# Editing a minibinder against a DUF2059 protein

The target is a DUF2059 domain-containing protein from Paraglaciecola mesophila.

Target sequence: MLIVLSNSDMSEDERAELEQKYTFIVDKIITFLSTEEVLEAFKLSYSETFTESELQDLVNFYSSPTGEKFLSHSGALNENFMDKISPKFNSLINEFRQVD

Starting binder: MKEFKEKFRKRARALFNEIIEFVDEHEDDPTLAEIISYQLGPIISNAMIEAAKIVFPDLSEEDIKELQEIKDEELLEFIREVRKKYEKKRR

Co-folded model of the target and the binder:
């Protein structure tokens, strides 16, 4: 029981149901992002914003060690920042809710 | 959670391989294809993290951190595979 179930009160059947819900949500997001419409939007956004020389500069940056880390760790960087400010940020948000 | 974390890693790797094939099939300019791939990878993998936070309300901060580490590892490998692919195509 303990090895199969988490430390929570959640049963194995309940966990399996949540994992199915997770898979469904991820599949819906991927289906949307994997369309020709989204790809065309990326293409036009970049080609309308940057010259060909600037696009090559972006590729060269992303090929560098720092560029690789920027691409791979940007989500973790943002979460680390939010963790460091979250107590003060939550306090500020609660003050705004009380002002109304 | 150990079993879910291994499923998470395998799913991310599979999705990254699908992204590589999808972009290659739909964009002939290798510079644009490479850049588009670099944007889709983080978007999709970060969405997998956010979906986990929504679905599993009792995820600990440590669980989320471990999922982020798995995502970072797989995303870095994806970025390197994309680079290698398009360096070859530009020649």
């Amino acid at each position: 029981m303990l090895i199969v179930l988490s430390n929570s009160d959640m049963s194995e059947d309940e966990r399996a149901e949540l994992e199915q819900k997770y898979t469904f949500i991820v599949d819906k997001i991927i289906t949307f992002l994997s369309t020709e419409e989204v790809l065309e939007a990326f293409k036009l956004s970049y080609s309308e914003t940057f010259t060909e020389s600037e696009l090559q500069d972006l590729v060269n940056f992303y090929s560098s060690p720092t560029g690789e880390k920027f691409l791979s760790h940007s989500g973790a960087l943002n979460e680390n920042f939010m963790d460091k400010i979250s107590p003060k940020f939550n306090s500020l948000i609660n003050e705004f809710r009380q002002v109304d | 959670m150990k079993e879910f974390k291994e499923k998470f890693r395998k799913r991310a790797r599979a999705l990254f391989n699908e992204i590589i094939e999808f972009v290659d099939e739909h964009e002939d300019d290798p510079t644009l294809a490479e850049i588009i791939s670099y944007q889709l990878g983080p978007i999709i993998s970060n969405a997998m993290i956010e979906a986990a936070k929504i679905v599993f309300p009792d995820l600990s901060e440590e669980d989320i951190k471990e999922l982020q580490e798995i995502k970072d590892e797989e995303l870095l490998e994806f970025i390197r595979e994309v680079r290698k692919k398009y360096e070859k195509k530009r020649r």

Every structure here, and every gain, loss or tie in binding, is a computational estimate rather than a measurement.

## The central helix and its flanks

In silico, R11Q, E27Q, L40R and L76Q together lowered affinity relative to the starting design. The glutamines at 11 and 27 gave up salt bridges to target D27 and K43. R40, in the binder's central helix, added hydrogen bonds to target S34 and the L33 backbone, which apparently did not compensate.

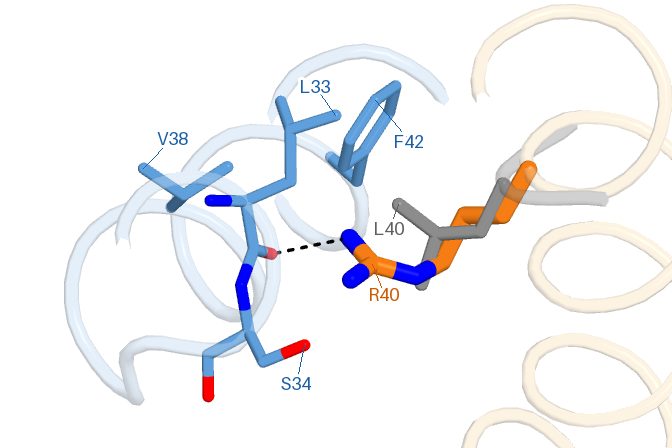
L40R beside target L33, S34 and F42, with the old side chain gray, the new one orange and target residues blue. These views use one predicted model apiece and draw its polar contacts as dashes; some don't hold up in repeat predictions, and the text doesn't count them.

The combination of F22T, V23I, I35V and N46S was predicted to be unfavorable for binding. Binder F22 had rested against target S34, T35 and L39, a surface that threonine hardly reached. Shortening I35 kept target Y46, L55 and L58 but lost V59, so reduced nonpolar contact is a plausible cause.

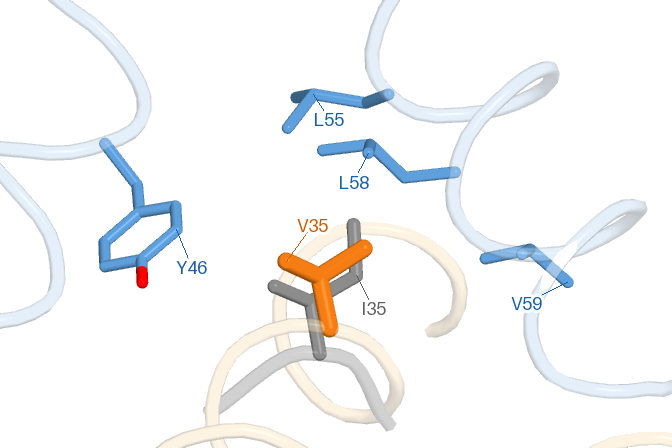
I35V among target Y46, L55, L58 and V59.

The next candidate tried K7S, F22Y, M48L and Q68N; binding dropped, per model. Y22 on the binder gained hydrogen bonds to the target backbone, and L48 kept methionine's contacts. However, the shorter S7 and N68 lost a salt bridge to target E19 and a hydrogen bond to target E79, respectively.

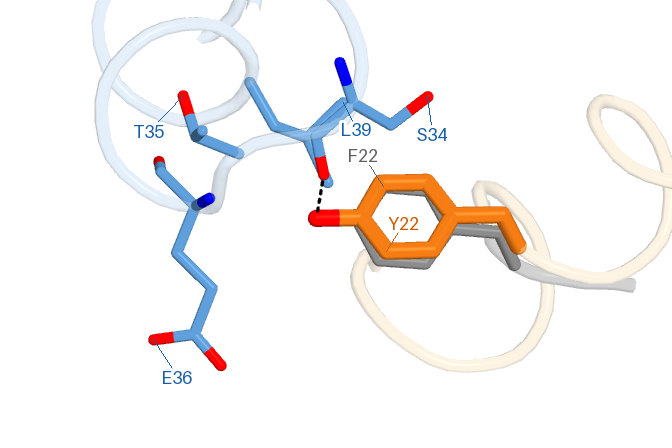
F22Y near target S34, T35, E36 and L39.

In the M1E, Q39W, A51I, L75A variant, the binder's modelled hold was much weaker. I51 extended from target Y22 to I25, V26 and I29, but binder A47 and M48 lost their contacts in that patch, suggesting crowding. W39 kept glutamine's partners, target F42 and Y46, although it is far bulkier.

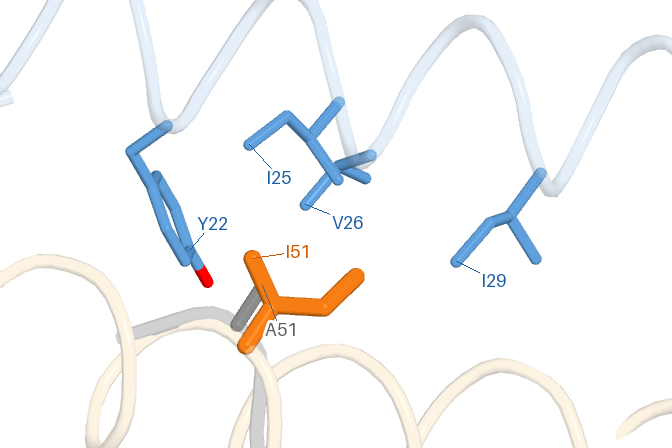
A51I facing target Y22, I25, V26 and I29.

In silico, E34Y, Q39E, F56M and R83F sharply lowered affinity. Y34 gained contacts with target Y62 and S63, while M56 lost target E19 and Y22, and F83 lost the salt bridge to target E68. E39 retained its contacts but put a charge against target F42 and Y46, which may be costly if it is shielded from water.

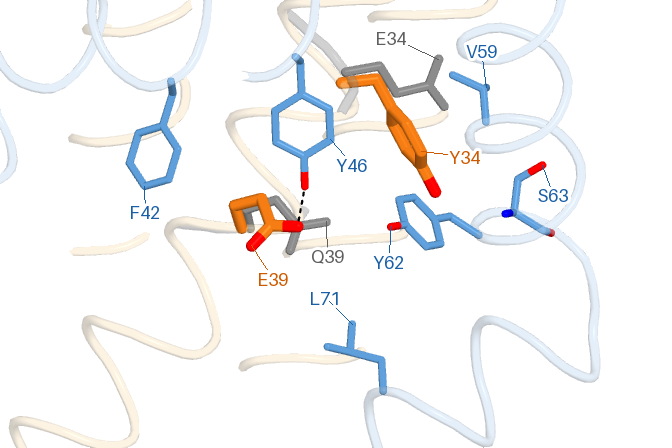
Q39E and E34Y with target F42, Y46, V59, Y62 and S63.

Pairing L32Q with R80H was computed to be unfavorable. Binder L32 had leaned on target K43, whose side chain has a long nonpolar stem, and glutamine only grazed it. H80, in the binder's third helix, replaced a salt bridge to target E68 with a hydrogen bond. Either change could have contributed.

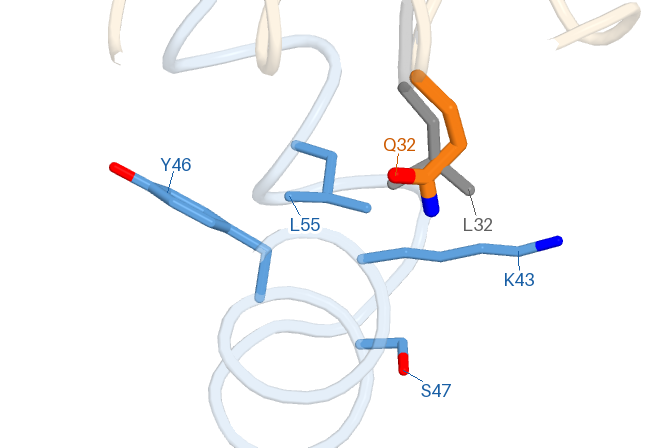
L32Q near target K43, Y46 and L55.

## The surfaces around target Y22 and Y46

Another candidate tried R11Y, L32M, A52E and F56Y; binding held about steady, per model. Y11 traded the salt bridge to target D27 for a hydrogen bond and spread over target Y22, T23 and V26. M32 added target Y46, whereas Y56 lost target E19 and Y22. Gains and losses may have cancelled, and the starting design remained the running best.

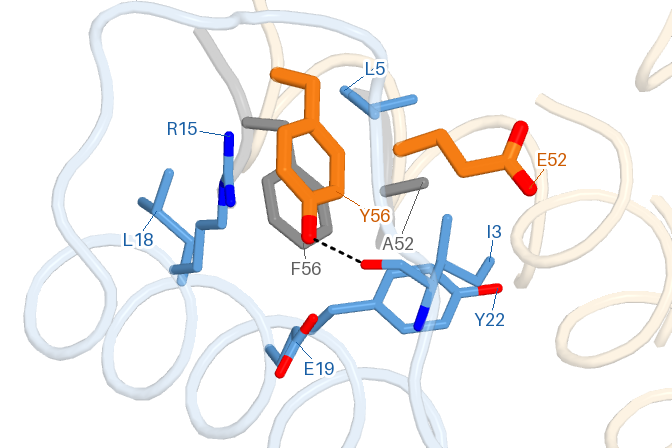
F56Y and A52E near target L18, E19 and Y22.

In the H26K, I35T, I36L, R83Y variant, the predicted hold was weaker. K26 formed a salt bridge with target E36, but Y83 lost one with target E68. The small, polar T35 kept only target Y46, abandoning L55, L58 and V59. As with valine, shrinking this position left part of a hydrophobic patch unused.

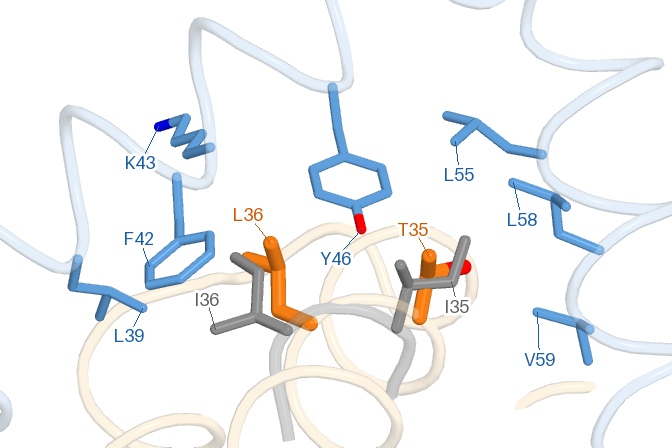
I35T and I36L with target F42, Y46, L55, L58 and V59.

In silico, D58E with L76I lowered affinity. Binder loop residue 58 had little target contact in either form, and I76 shifted from target E68 to S72. The salt bridge between binder E27 and target K43 also disappeared, though the edited residues' contacts don't explain why.

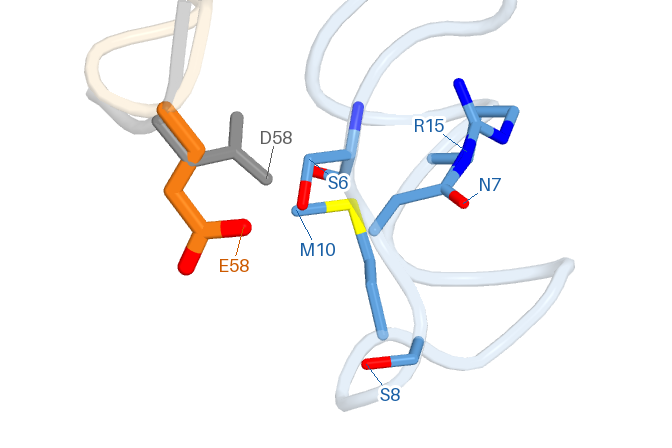
D58E near target S6, N7 and R15.

The set E18K, L32M, P42A and Q68Y was predicted to be favorable, and all four edits were carried forward as the running best. Flexible M32 again reached target Y46 as well as K43. Y68 replaced a hydrogen bond to target E79 with broader contact across G75, A76 and E79, where small side chains can leave room for a ring. K18 and A42 made little or no contact, so the added packing is the likelier explanation.

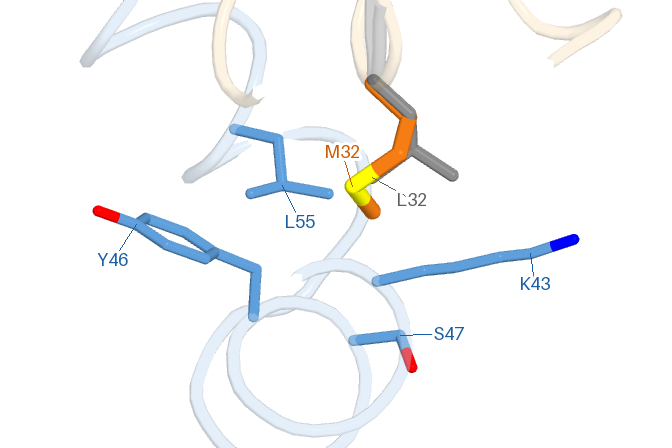
L32M beside target K43 and Y46.

## Around target I30 and L71

A candidate built on that design tried L15G and I79N; binding rose, per model, and both edits joined the running best. G15 nearly lost contact with target I30, and N79 kept target L71 but lost S72. Meanwhile, binder I44 regained target I30 and binder F22 reached target E36. The helices may have settled differently, but the direct contacts don't explain the gain.

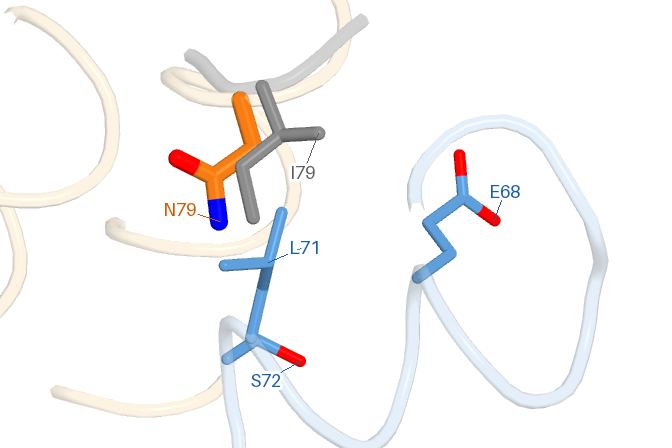
I79N near target E68, L71 and S72.

In the K18D, M32D, I44Y, D63R variant, the computed hold was essentially unchanged, so the running best stood. D32 lost methionine's packing and sat near the like-charged target E52. Y44 added target V26 to I30 and L33, and R63 reached target V4, perhaps offsetting that cost.

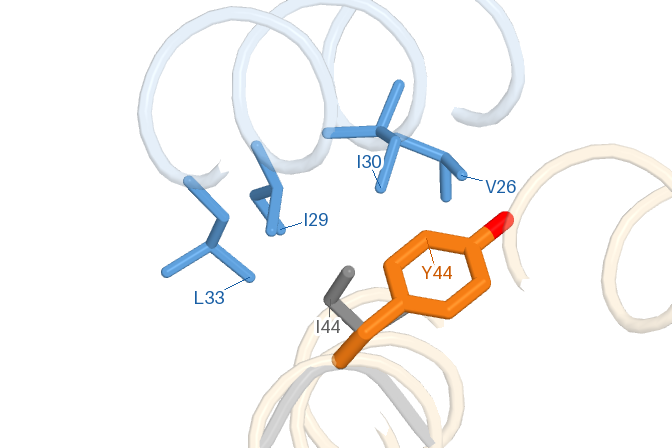
I44Y against target V26, I30 and L33.

In silico, H26W, Y38F, Q39I and M48F greatly lowered affinity. W26 lost the hydrogen bond to target E36, and neighboring binder E27 lost its salt bridge. F38 lost target L71, while I39 could not hydrogen-bond to target Y46. Different replacements for Q39 had now each accompanied a large predicted drop, hinting that glutamine's size and neutral polarity suit this site.

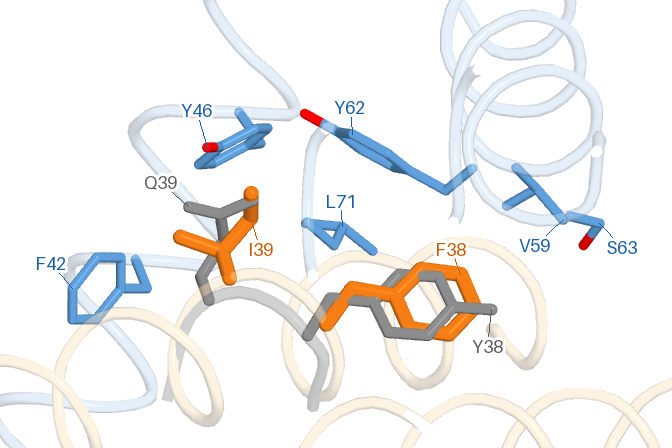
Q39I and Y38F with target F42, Y46, Y62 and L71.

Combining F4K, R11H, Y38M and Y68H was predicted to be unfavorable. K4 gave up aromatic contact with target Y22 and brought a positive charge near target R15. H11 hydrogen-bonded to target D27, but M38 lost target L71 and the smaller H68 ring lost target G75.

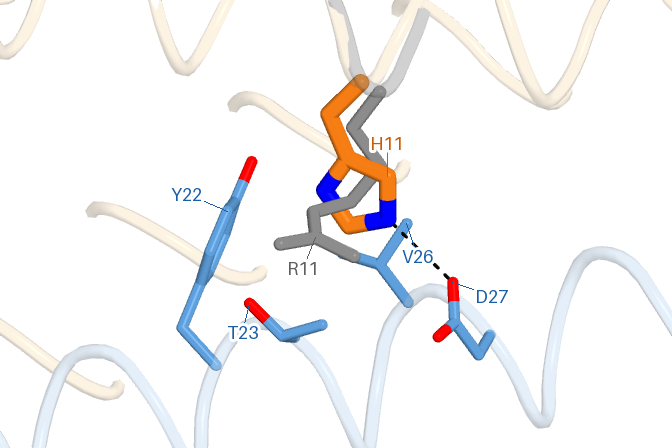
R11H beside target Y22, T23, V26 and D27.

## The patch around target F42

A further candidate tried I35L, I36A, K71V and D72A; binding rose, per model, and all four edits entered the running best. L35 kept target L55 and V59 while exchanging Y46 and L58 for F42 and Y62. A36 retained only target F42, which binder M32 now also reached, so trimming one side chain may have let its neighbors fit better. In the third helix, V71 lost a hydrogen bond to the target S72 backbone and A72 stayed against target H73. Binder K65 also gained a salt bridge to target D83.

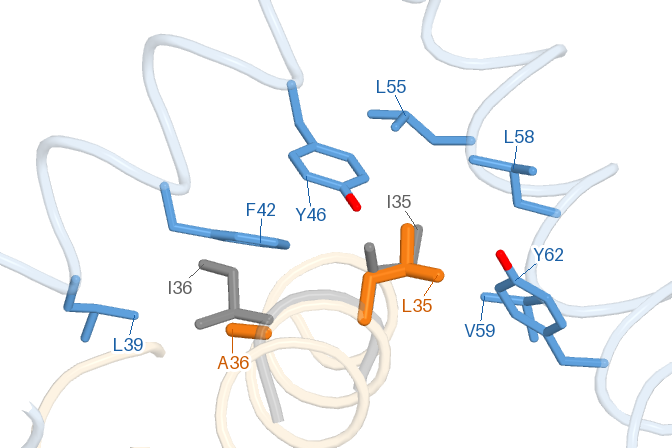
I35L and I36A among target F42, Y46, L55, V59 and Y62.

## The outer helices

In the K7L, R11L variant, the modelled hold was about the same, and neither edit was kept. L7 still touched target E19 without the salt bridge. L11 lost the hydrogen bond to target T23 but covered Y22, T23 and V26. Nonpolar contact seemed able to substitute for these polar interactions.

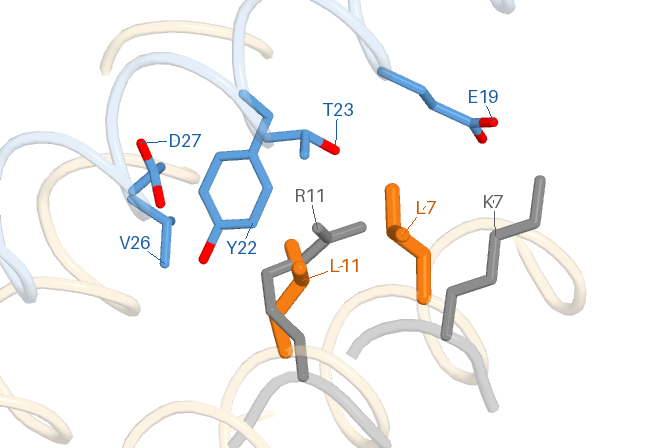
R11L and K7L along target E19, Y22, T23 and V26.

In silico, K7L, Y38A, I43L and R83F left affinity roughly unchanged, and the running best stayed. A38 lost most of tyrosine's contact with target Y62 and L71. F83 gave up the salt bridge to target E68 but reached Y62, possibly compensating. Binder Q39 also lost its hydrogen bond to target Y46, so that bond alone is unlikely to explain the earlier drops.

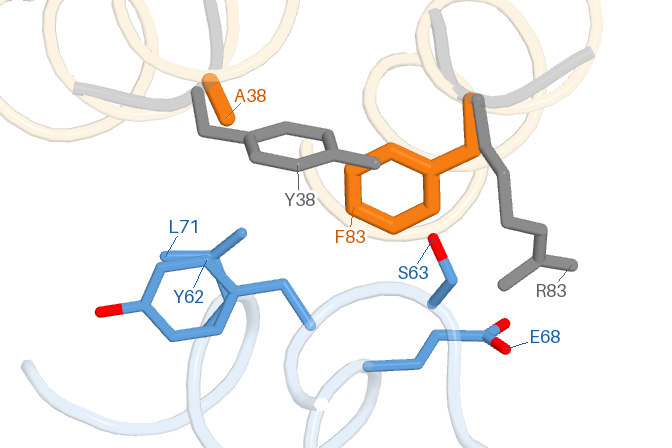
R83F and Y38A near target Y62, S63, E68 and L71.

The set M1L, R11I, E27A and A72K was computed to be unfavorable. I11 covered the same target residues as leucine had, and K72 remained against target H73. A27 lost both packing and the salt bridge with target K43, making it a reasonable suspect, as with E27Q earlier.

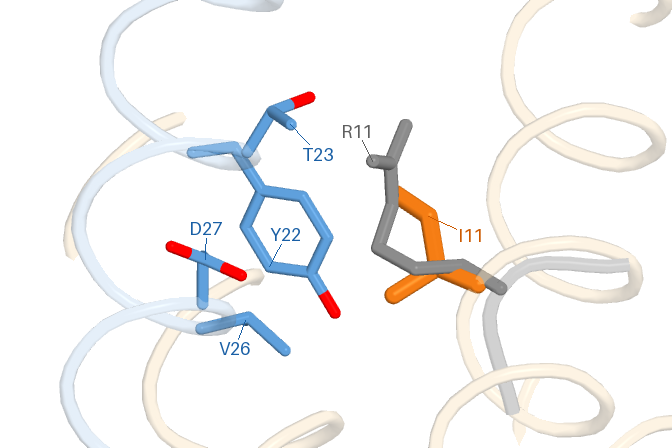
R11I beside target Y22, T23 and V26.

## What this target wants from a binder

The overall best carried L15G, E18K, L32M, I35L, I36A, P42A, Q68Y, K71V, D72A and I79N. It was predicted to bind far better than the start, with a confidently modelled interface.

Final binder: MKEFKEKFRKRARAGFNKIIEFVDEHEDDPTMAELASYQLGAIISNAMIEAAKIVFPDLSEEDIKELYEIVAEELLEFNREVRKKYEKKRR

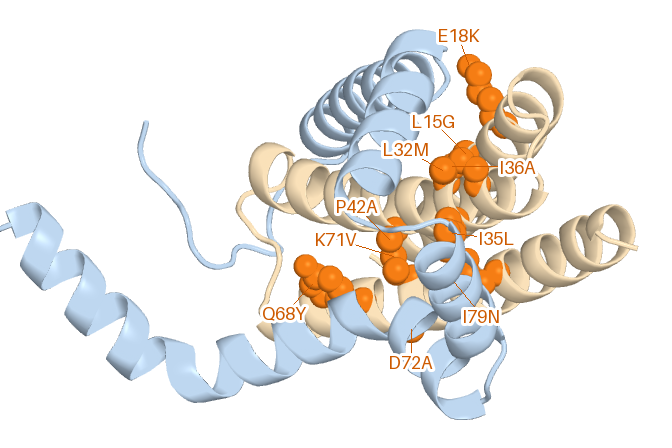
The final complex, with the target pale blue, the binder pale orange and side chains that differ from the start as orange spheres.

Because edits always came in groups, single-position preferences remain inferences. The predictions favor a largely hydrophobic central helix. Binder M32, L35 and a small A36 gathered around target F42, with a neutral Q39 beside target F42 and Y46. Farther along, binder I43, I44, A47 and M48 covered target L33, I30, I29 and V26, while a small A51 and aromatic F4 and F56 met target Y22.

On the flanks, the predictions favor aromatic rings at binder 22, against target S34 to L39, and at binder 68, over target G75 and A76. They also favor keeping binder H26 near target E36, an acid at binder 27 for target K43, and arginine at binder 80 for target E68. Binder positions 7, 11, 38 and 83 looked more negotiable, since each was replaced in a candidate with little predicted change.

The predictions argue against replacing Q39, shrinking position 35 to valine or threonine, removing the charge at 27, and probably adding bulk at 51. Extra contacts at one residue often came with lost contacts elsewhere, so each edit is best judged across the whole interface.